The starting design was a 118-residue nanobody set against a helical surface of its target, an extradiol ring-cleavage dioxygenase LigAB LigA subunit domain-containing protein from Chloroflexota.

Target sequence: MGIAEIEMFLRRLITDEDWRRRLLANPHAVLAEAGLTAAERWAVLEALWDSDERGRDFLLLLRTRLALVGVPVGQLPAELFPPQGDE

Starting nanobody: QVQLVESGGGLVQAGGSLRLSCVVSGSVSGTLGTGWYRQAPGKQRELVAAIFPEGDTSYVDSVKGRFTISKDNAKKTVYLQMNSLKPEDTADYFCNLLYLRGGLRKVWGQGTQVTVSS

The two are predicted to dock like this:
């Protein structure tokens, strides 16, 4: 599994605000250059929609969606994600 | 005005097959992908399979090897071929479409019921 690629993707989302804005504006083009599996790309799209529609924290939503498609999110550095309300 | 209409659901015996169709009508540009979901009574709607415009597919583990998602761009239709059906596949099946139109958009169909009897 590409856990290292997922970590790099998440770190870019956190550190590169211009890239994050491009992802929100044109997800297809940006995701096409990522090394994510189809399941991971779908998880990103769903998290983008839900965060855009409801104003929820994108990274928390993405963590949940990635876990649902089998990504071992517990192996990712914990500092990538903000604290959840039911921590 | 994008609309999705599912069809092909019904009653089938365990071990049987069904093919669901999701027809997209209206003007659509910026398509990001189509997903099939299912919802059993009292449960949350869950992803079953997804297909991207370039043809890549994703499946949840419980349906791998039994279900196949495919598309026919000329007919604006996405299919879910469901083989070796089990009673636990009983659910309402919904398709959605993610697309861009001044932002990220999602549209759902009304669903089609699949009942698998033993």
């Amino acid at each position: 599994m590409g856990i290292a690629e997922i970590e790099m993707f998440l770190r870019r989302l956190i550190t590169d605000e211009d890239w994050r804005r491009r992802l929100l504006a044109n997800p297809h083009a940006v995701l096409a250059e990522a090394g994510l599996t189809a399941a991971e790309r779908w998880a990103v799209l769903e998290a983008l929609w839900d965060s855009d529609e409801r104003g929820r924290d994108f990274l928390l939503l993405l963590r949940t969606r990635l876990a649902l498609v089998g990504v071992p999110v517990g192996q990712l550095p914990a500092e990538l994600f903000p604290p959840q309300g039911d921590e | 005005q994008v609309q999705l209409v599912e069809s092909g659901g019904g009653l089938v015996q365990a071990g049987g097959s069904l093919r669901l169709s999701c027809v997209v009508s209206g003007s659509v540009s910026g398509t990001l992908g189509t997903g099939w979901y299912r919802q059993a009574p009292g449960k949350q709607r869950e992803l079953v399979a997804a297909i991207f415009p370039e043809g890549d597919t994703s499946y949840v583990d419980s349906v791998k090897g039994r279900f196949t998602i495919s598309k026919d761009n000329a007919k604006k239709t996405v299919y879910l071929q469901m083989n070796s059906l089990k009673p636990e596949d009983t659910a309402d099946y919904f398709c959605n479409l993610l697309y861009l139109r001044g932002g990220l958009r999602k549209v759902w169909g009304q669903g089609t019921q699949v009942t698998v009897s033993s």

Every interface here came from a model, and effects on binding were predicted by evaluating those structures, not measured. Numbering runs sequentially along each chain, without an antibody scheme, and residues belong to the binder unless marked as the target's.

Target W42 lay at the centre, surrounded by the binder's L47, A50, F52 and L98, while framework Y37 hydrogen-bonded to target W42 and E46. In CDR2, E54 and D56 formed salt bridges with target R41. L32 in CDR1 rested against target P27 and L45, and CDR3 reached across to target L48 and W49.

The first mutant was F52L+L104I. F52 had touched target A38, R41 and W42, and L104 in CDR3 had touched target L48 and W49. Predicted affinity rose sharply, making this the current lead. L52 lost contact with target W42, I104 kept both partners, and L98 reached target E46. K106 gained a salt bridge to target E46, though it also approached the like charge of target R65. A smaller residue at 52 may have let the surfaces settle together, but neither edit was tested alone.

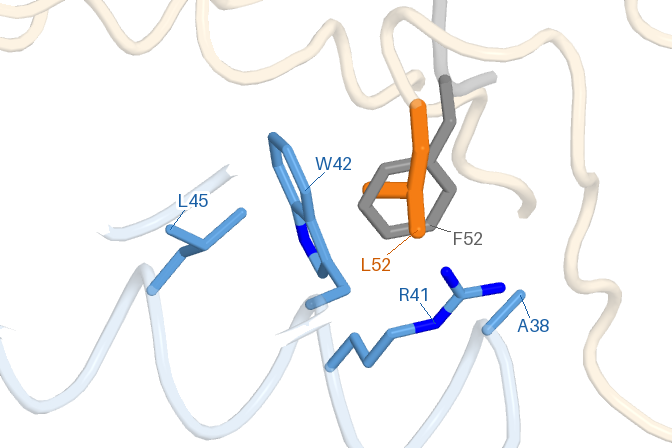
F52L beside target A38, R41, W42 and L45, with the old side chain gray, the new one orange and target residues blue. Only one of the repeated predictions is pictured each time, with dashes for its possible hydrogen bonds; some don't hold up in repeat predictions, and the text doesn't count them.

P53R+S58Y+L98I changed a CDR2 proline against target H28, a CDR2 serine against target A38 and A39, and a CDR3 leucine against target W42, L45 and E46. Predicted affinity held about level, and the edits were not kept. All three positions retained their partners, and Y58 added packing and a backbone hydrogen bond with target V69. Target W42 gained the binder's L52 and N96 as neighbours but lost L47, so gains and losses may have cancelled.

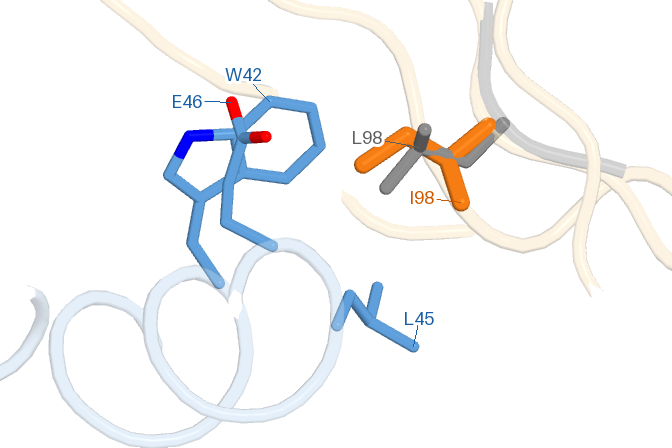
L98I with target W42, L45 and E46.

In G35S+S58D+I104S, the replaced CDR1 glycine had grazed target W42, S58 had met target A38 and A39, and I104 had covered target L48 and W49. Predicted affinity fell steeply, and the binder could not be placed reliably. Removing a hydrophobic side chain at 104 and putting a charge beside two alanines were both plausible costs.

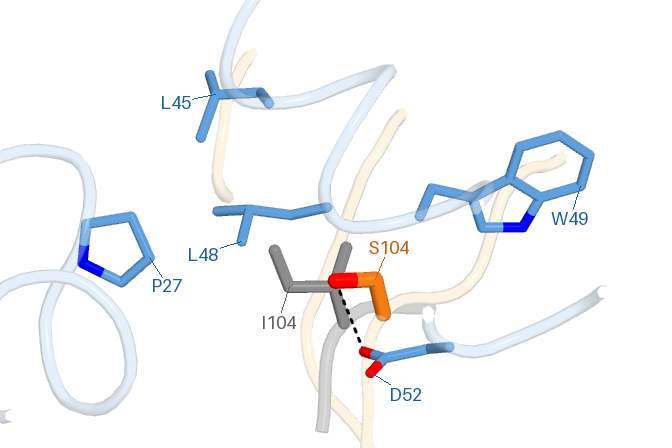
I104S near target L45, L48 and W49.

Next, L32N+S58T altered the leucine on target P27 and L45 and the serine on target A38 and A39. The result was a fall in predicted affinity. T58 kept the serine's contacts, whereas N32 found no steady partner. The likelier cause was therefore the polar amide, a poor substitute for leucine on a nonpolar patch.

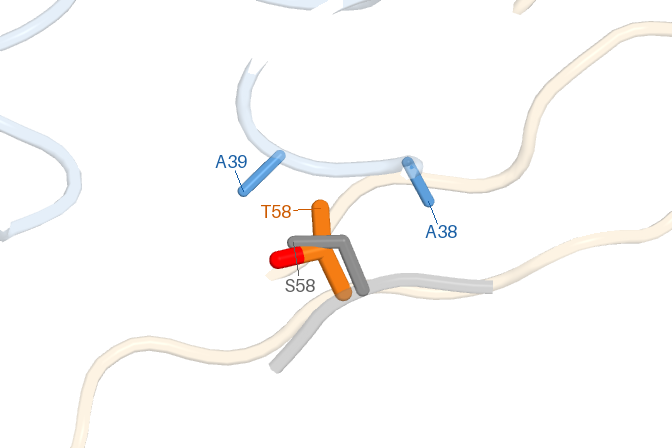
S58T against target A38 and A39.

T34N+P53R+S58Y combined a CDR1 position that brushed target W42 with the proline on target H28 and the serine on target A38 and A39. Predicted affinity rose, and this mutant became the current lead. N34 remained marginal, R53 stayed on target H28, and Y58 extended to target V69. The ring's longer reach may have helped, but both CDR2 edits had earlier brought no gain alongside L98I, so the contacts did not fully explain the rise.

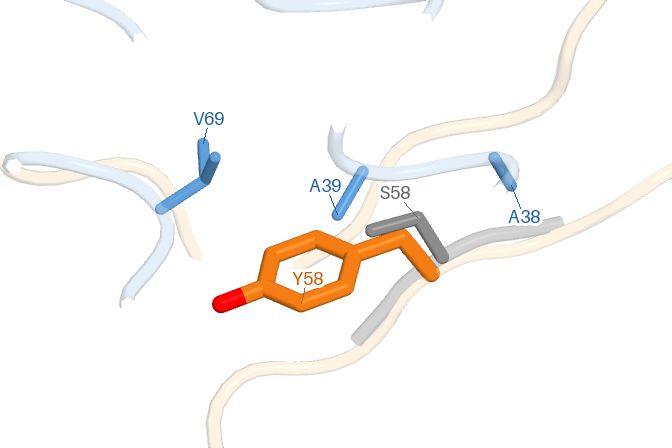
S58Y with target A38, A39 and V69.

Y58F+N96S removed the hydroxyl from the ring on target A38, A39 and V69 and shortened a CDR3 residue that skimmed target W42 and E46. Predicted affinity scarcely moved, leaving the current lead in place. F58 kept the tyrosine's partners and added target W42, while S96 stayed peripheral. This suggested that the hydroxyl was dispensable.

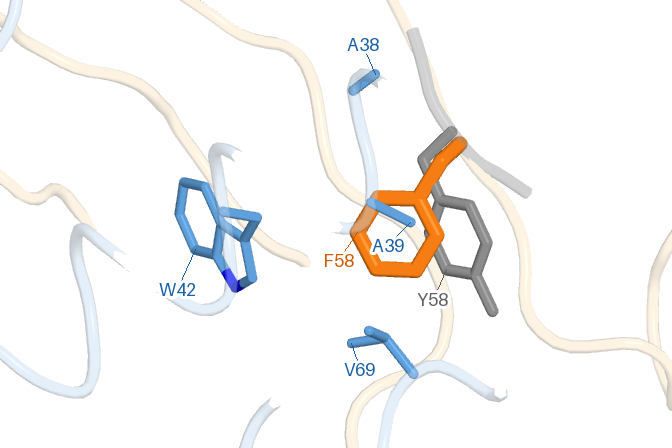
Y58F among target A38, A39, W42 and V69.

G33L+E54Y+I104R replaced a CDR1 glycine at the edge of target W42, an acid paired with target R41, and the isoleucine now on target P27, L48 and W49. A large fall in predicted affinity followed. L33 packed against target W42 and L45, Y54 moved to target H28, and R104 hydrogen-bonded to the backbone of target L48 and D52. These additions apparently could not repay the lost salt bridge, L100's departure from target P27, or a charge on a hydrophobic patch.

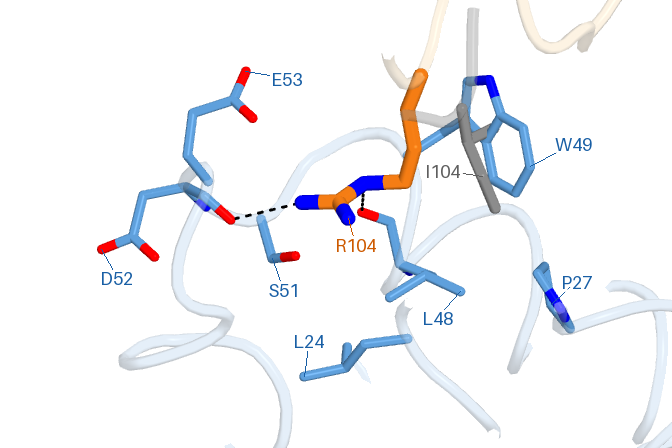
I104R beside target L48, W49 and D52.

Before L52N+Y58Q+L100I, L52 lay against target A38, R41 and W42, Y58 against target A38, A39 and V69, and L100 in CDR3 against target P27. Predicted affinity fell far below that of the current lead, with no dependable binding arrangement. Making two CDR2 packing residues into polar amides probably removed useful nonpolar surface, although L100I could have contributed.

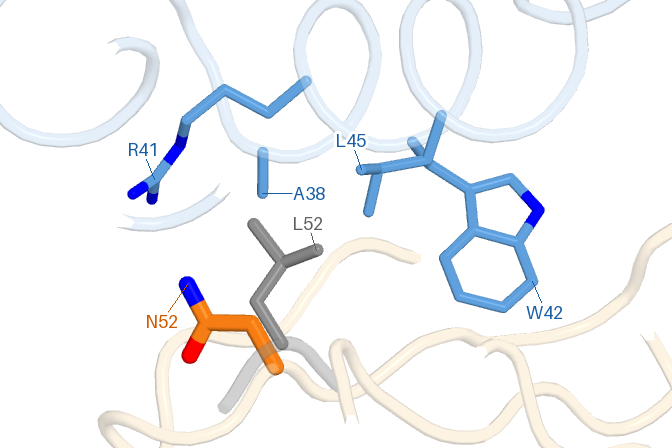
L52N, with the mutant laid onto the earlier design's pose, near target A38, R41 and W42.

L98I+K106V edited CDR3 twice. L98 had contacted target W42, L45 and E46, while K106 had lain on target W49, paired with target E46 and sat near target R65. Predicted affinity was essentially unchanged, and the mutant was set aside. I98 traded target E46 for target W49, which V106 also touched. Losing an attraction and a repulsion together may have balanced out.

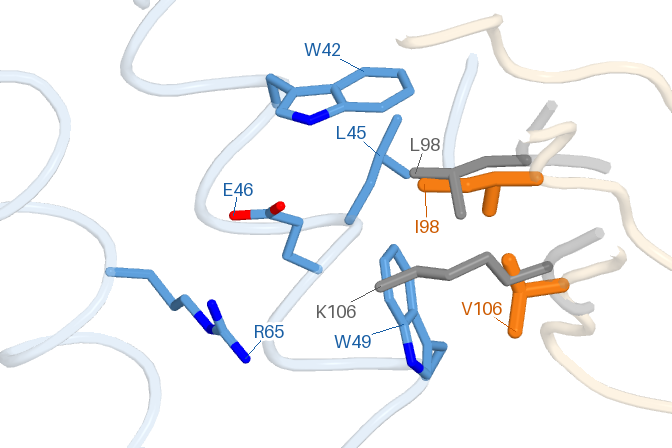
L98I+K106V with target W42, E46, W49 and R65.

L32T+R53F changed the leucine then spanning target P27, H28 and L45 and the arginine on target H28. Here predicted affinity fell. F53 kept its contact with target H28, but both T32 and I104 lost target P27. As with asparagine earlier, a more polar residue at 32 seemed to cover that patch less well.

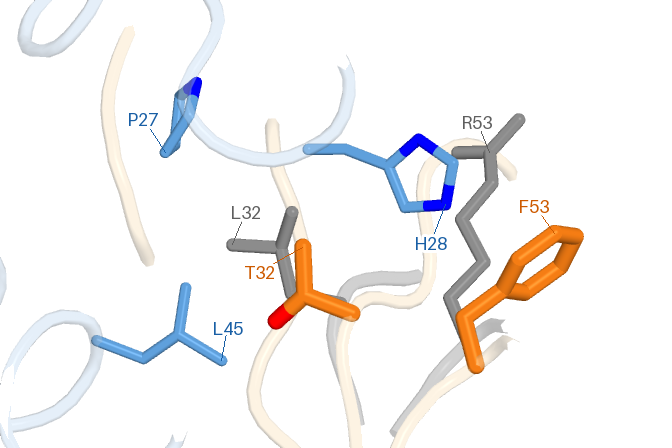
L32T+R53F against target P27, H28 and L45.

G35V+D56F+I104Y enlarged the glycine bordering target W42, the aspartate paired with target R41, and the isoleucine on target P27, L48 and W49. Predicted affinity fell heavily. The binder adopted a different pose, with V35 on target W49, F56 on target H28 and Y104 lacking a stable contact. Added bulk and a missing salt bridge may have made the original fit untenable.

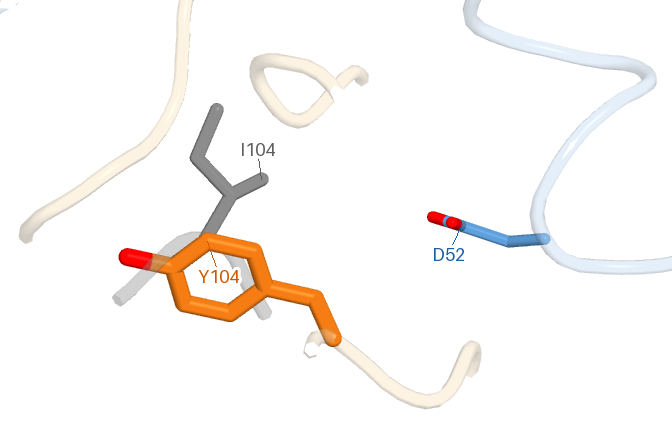
I104Y near target D52, with the old binder laid onto the new pose.

With L32Y+L52E+D56W, the edits reached the leucine on target P27, H28 and L45, the leucine on target A38, R41 and W42, and an acidic partner of target R41. The fall in predicted affinity was large, and no trustworthy pose emerged. An acid at 52 might seem a replacement for the one removed at 56, but that position probably needed nonpolar packing.

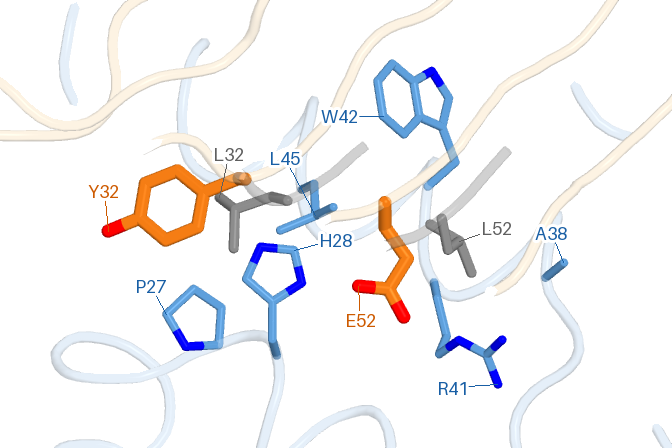
L32Y+L52E with target P27, H28, R41 and W42.

G33N+Y58W altered the glycine grazing target W42 and the tyrosine over target A38, A39 and V69. Predicted affinity fell. W58 hydrogen-bonded to the backbone of target V69 but left target A38. N33 touched target L45, while its neighbour L32 lost all its packing, suggesting that a side chain at 33 had disturbed the loop.

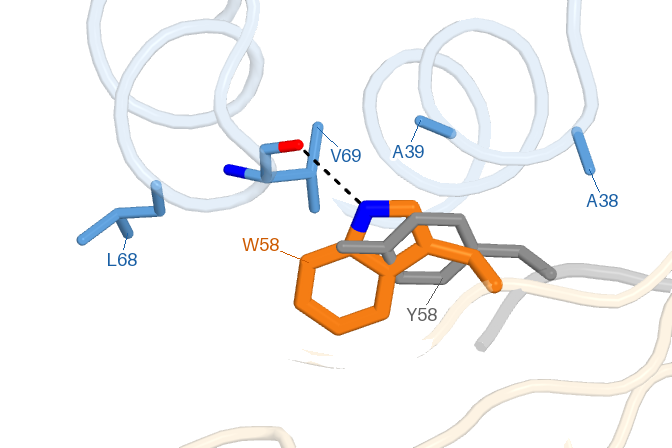
Y58W beside target A38, A39, L68 and V69.

E54D+L98I+K106L shortened an acid paired with target R41, changed the leucine on target W42, L45 and E46, and replaced the lysine beside target E46, W49 and R65. Predicted affinity rose, and all three edits entered the current lead. D54 kept the salt bridge, I98 kept its partners, and L106 lay on target W49 without either charge interaction. Since L98I had appeared in two neutral mutants, the shorter acid or the leucine at 106 seemed likelier contributors, though neither was isolated.

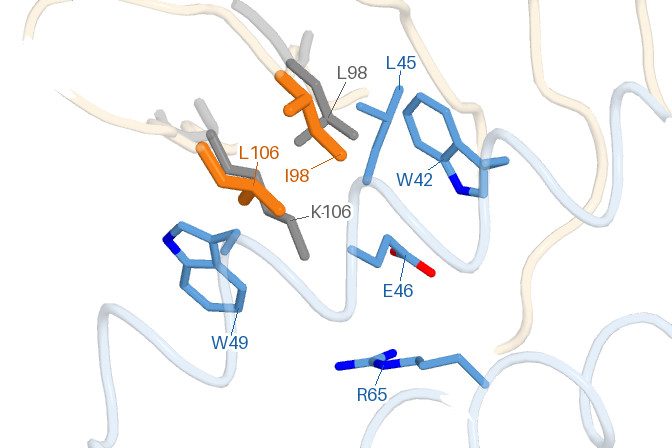
L98I+K106L with target W42, L45, E46, W49 and R65.

A50W+N96Y put aromatic rings at a CDR2 and a CDR3 position, both then touching target W42. Predicted affinity fell sharply, and the model gave no reliable placement. The space around that tryptophan was probably too tight for both rings.

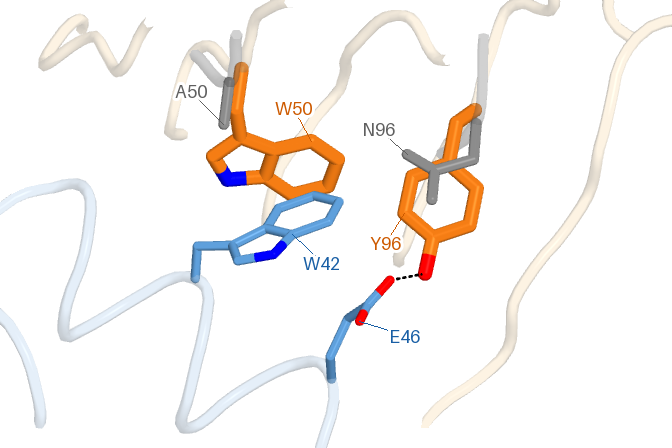
A50W+N96Y around target W42 and E46.

L52N+D54L+L100D replaced the leucine on target A38 and R41, an acid bridging to target R41, and the leucine on target P27. Predicted affinity fell by a wide margin. The pose was too uncertain to read contacts from, but each edit plausibly mismatched its site, with polar groups where packing had been and a nonpolar group facing a charge.

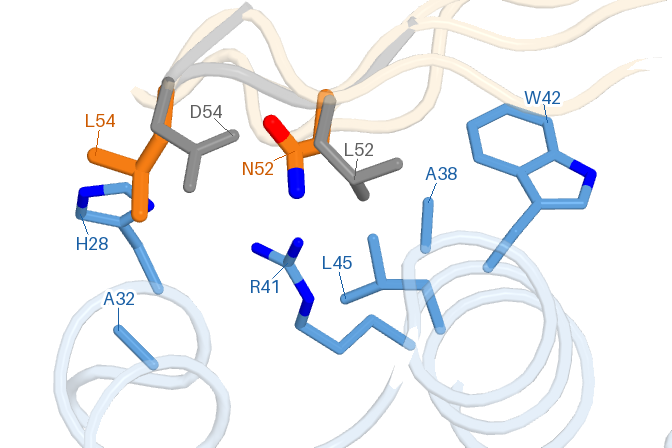
L52N+D54L near target A38, R41 and W42, with the mutant laid onto the earlier design's pose.

L32V+D54T+L100S changed the leucine on target P27, H28 and L45, the same acid beside target R41, and the other leucine on target P27. Predicted affinity again fell steeply, without a convincing pose. Thinner coverage of target P27 and the loss of a salt bridge were the likely causes.

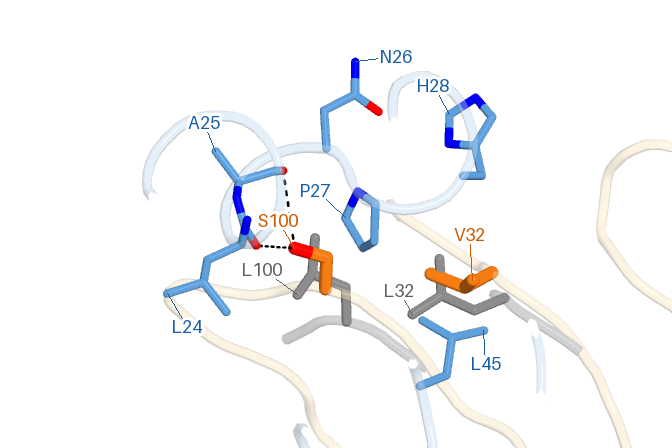
L32V+L100S beside target P27, H28 and L45.

The best design overall carried T34N+F52L+P53R+E54D+S58Y+L98I+L104I+K106L. Its predicted affinity was far above that of the start, and its interface was modelled with moderate confidence.

Final nanobody: QVQLVESGGGLVQAGGSLRLSCVVSGSVSGTLGNGWYRQAPGKQRELVAAILRDGDTYYVDSVKGRFTISKDNAKKTVYLQMNSLKPEDTADYFCNLIYLRGGIRLVWGQGTQVTVSS

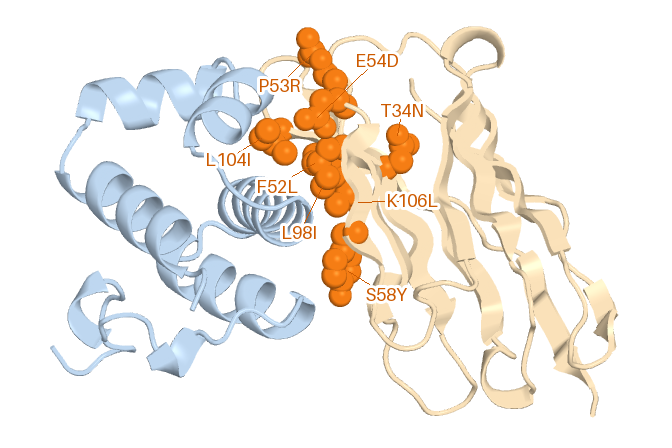
The final complex, with the target pale blue, the binder pale orange and side chains that differ from the start as orange spheres.

Because edits always came in groups, the preferences at single positions remain inferences. The predictions favored a close fit around target W42, with a small A50, a modest N96, leucine or isoleucine at 98, and the framework's Y37 and L47, which were never varied. Around that core they favored aliphatic side chains: L32 and L100 on target P27, L52 on target A38 and R41, I104 on target L48 and W49, and L106 on target W49. Acids at 54 and 56 suited target R41, and tyrosine or phenylalanine at 58 suited target A38, A39 and V69. The predictions went against mutants that put polar or charged residues at 32, 52, 100 or 104, removed either acid, replaced the glycines at 33 or 35, or crowded target W42 with large rings.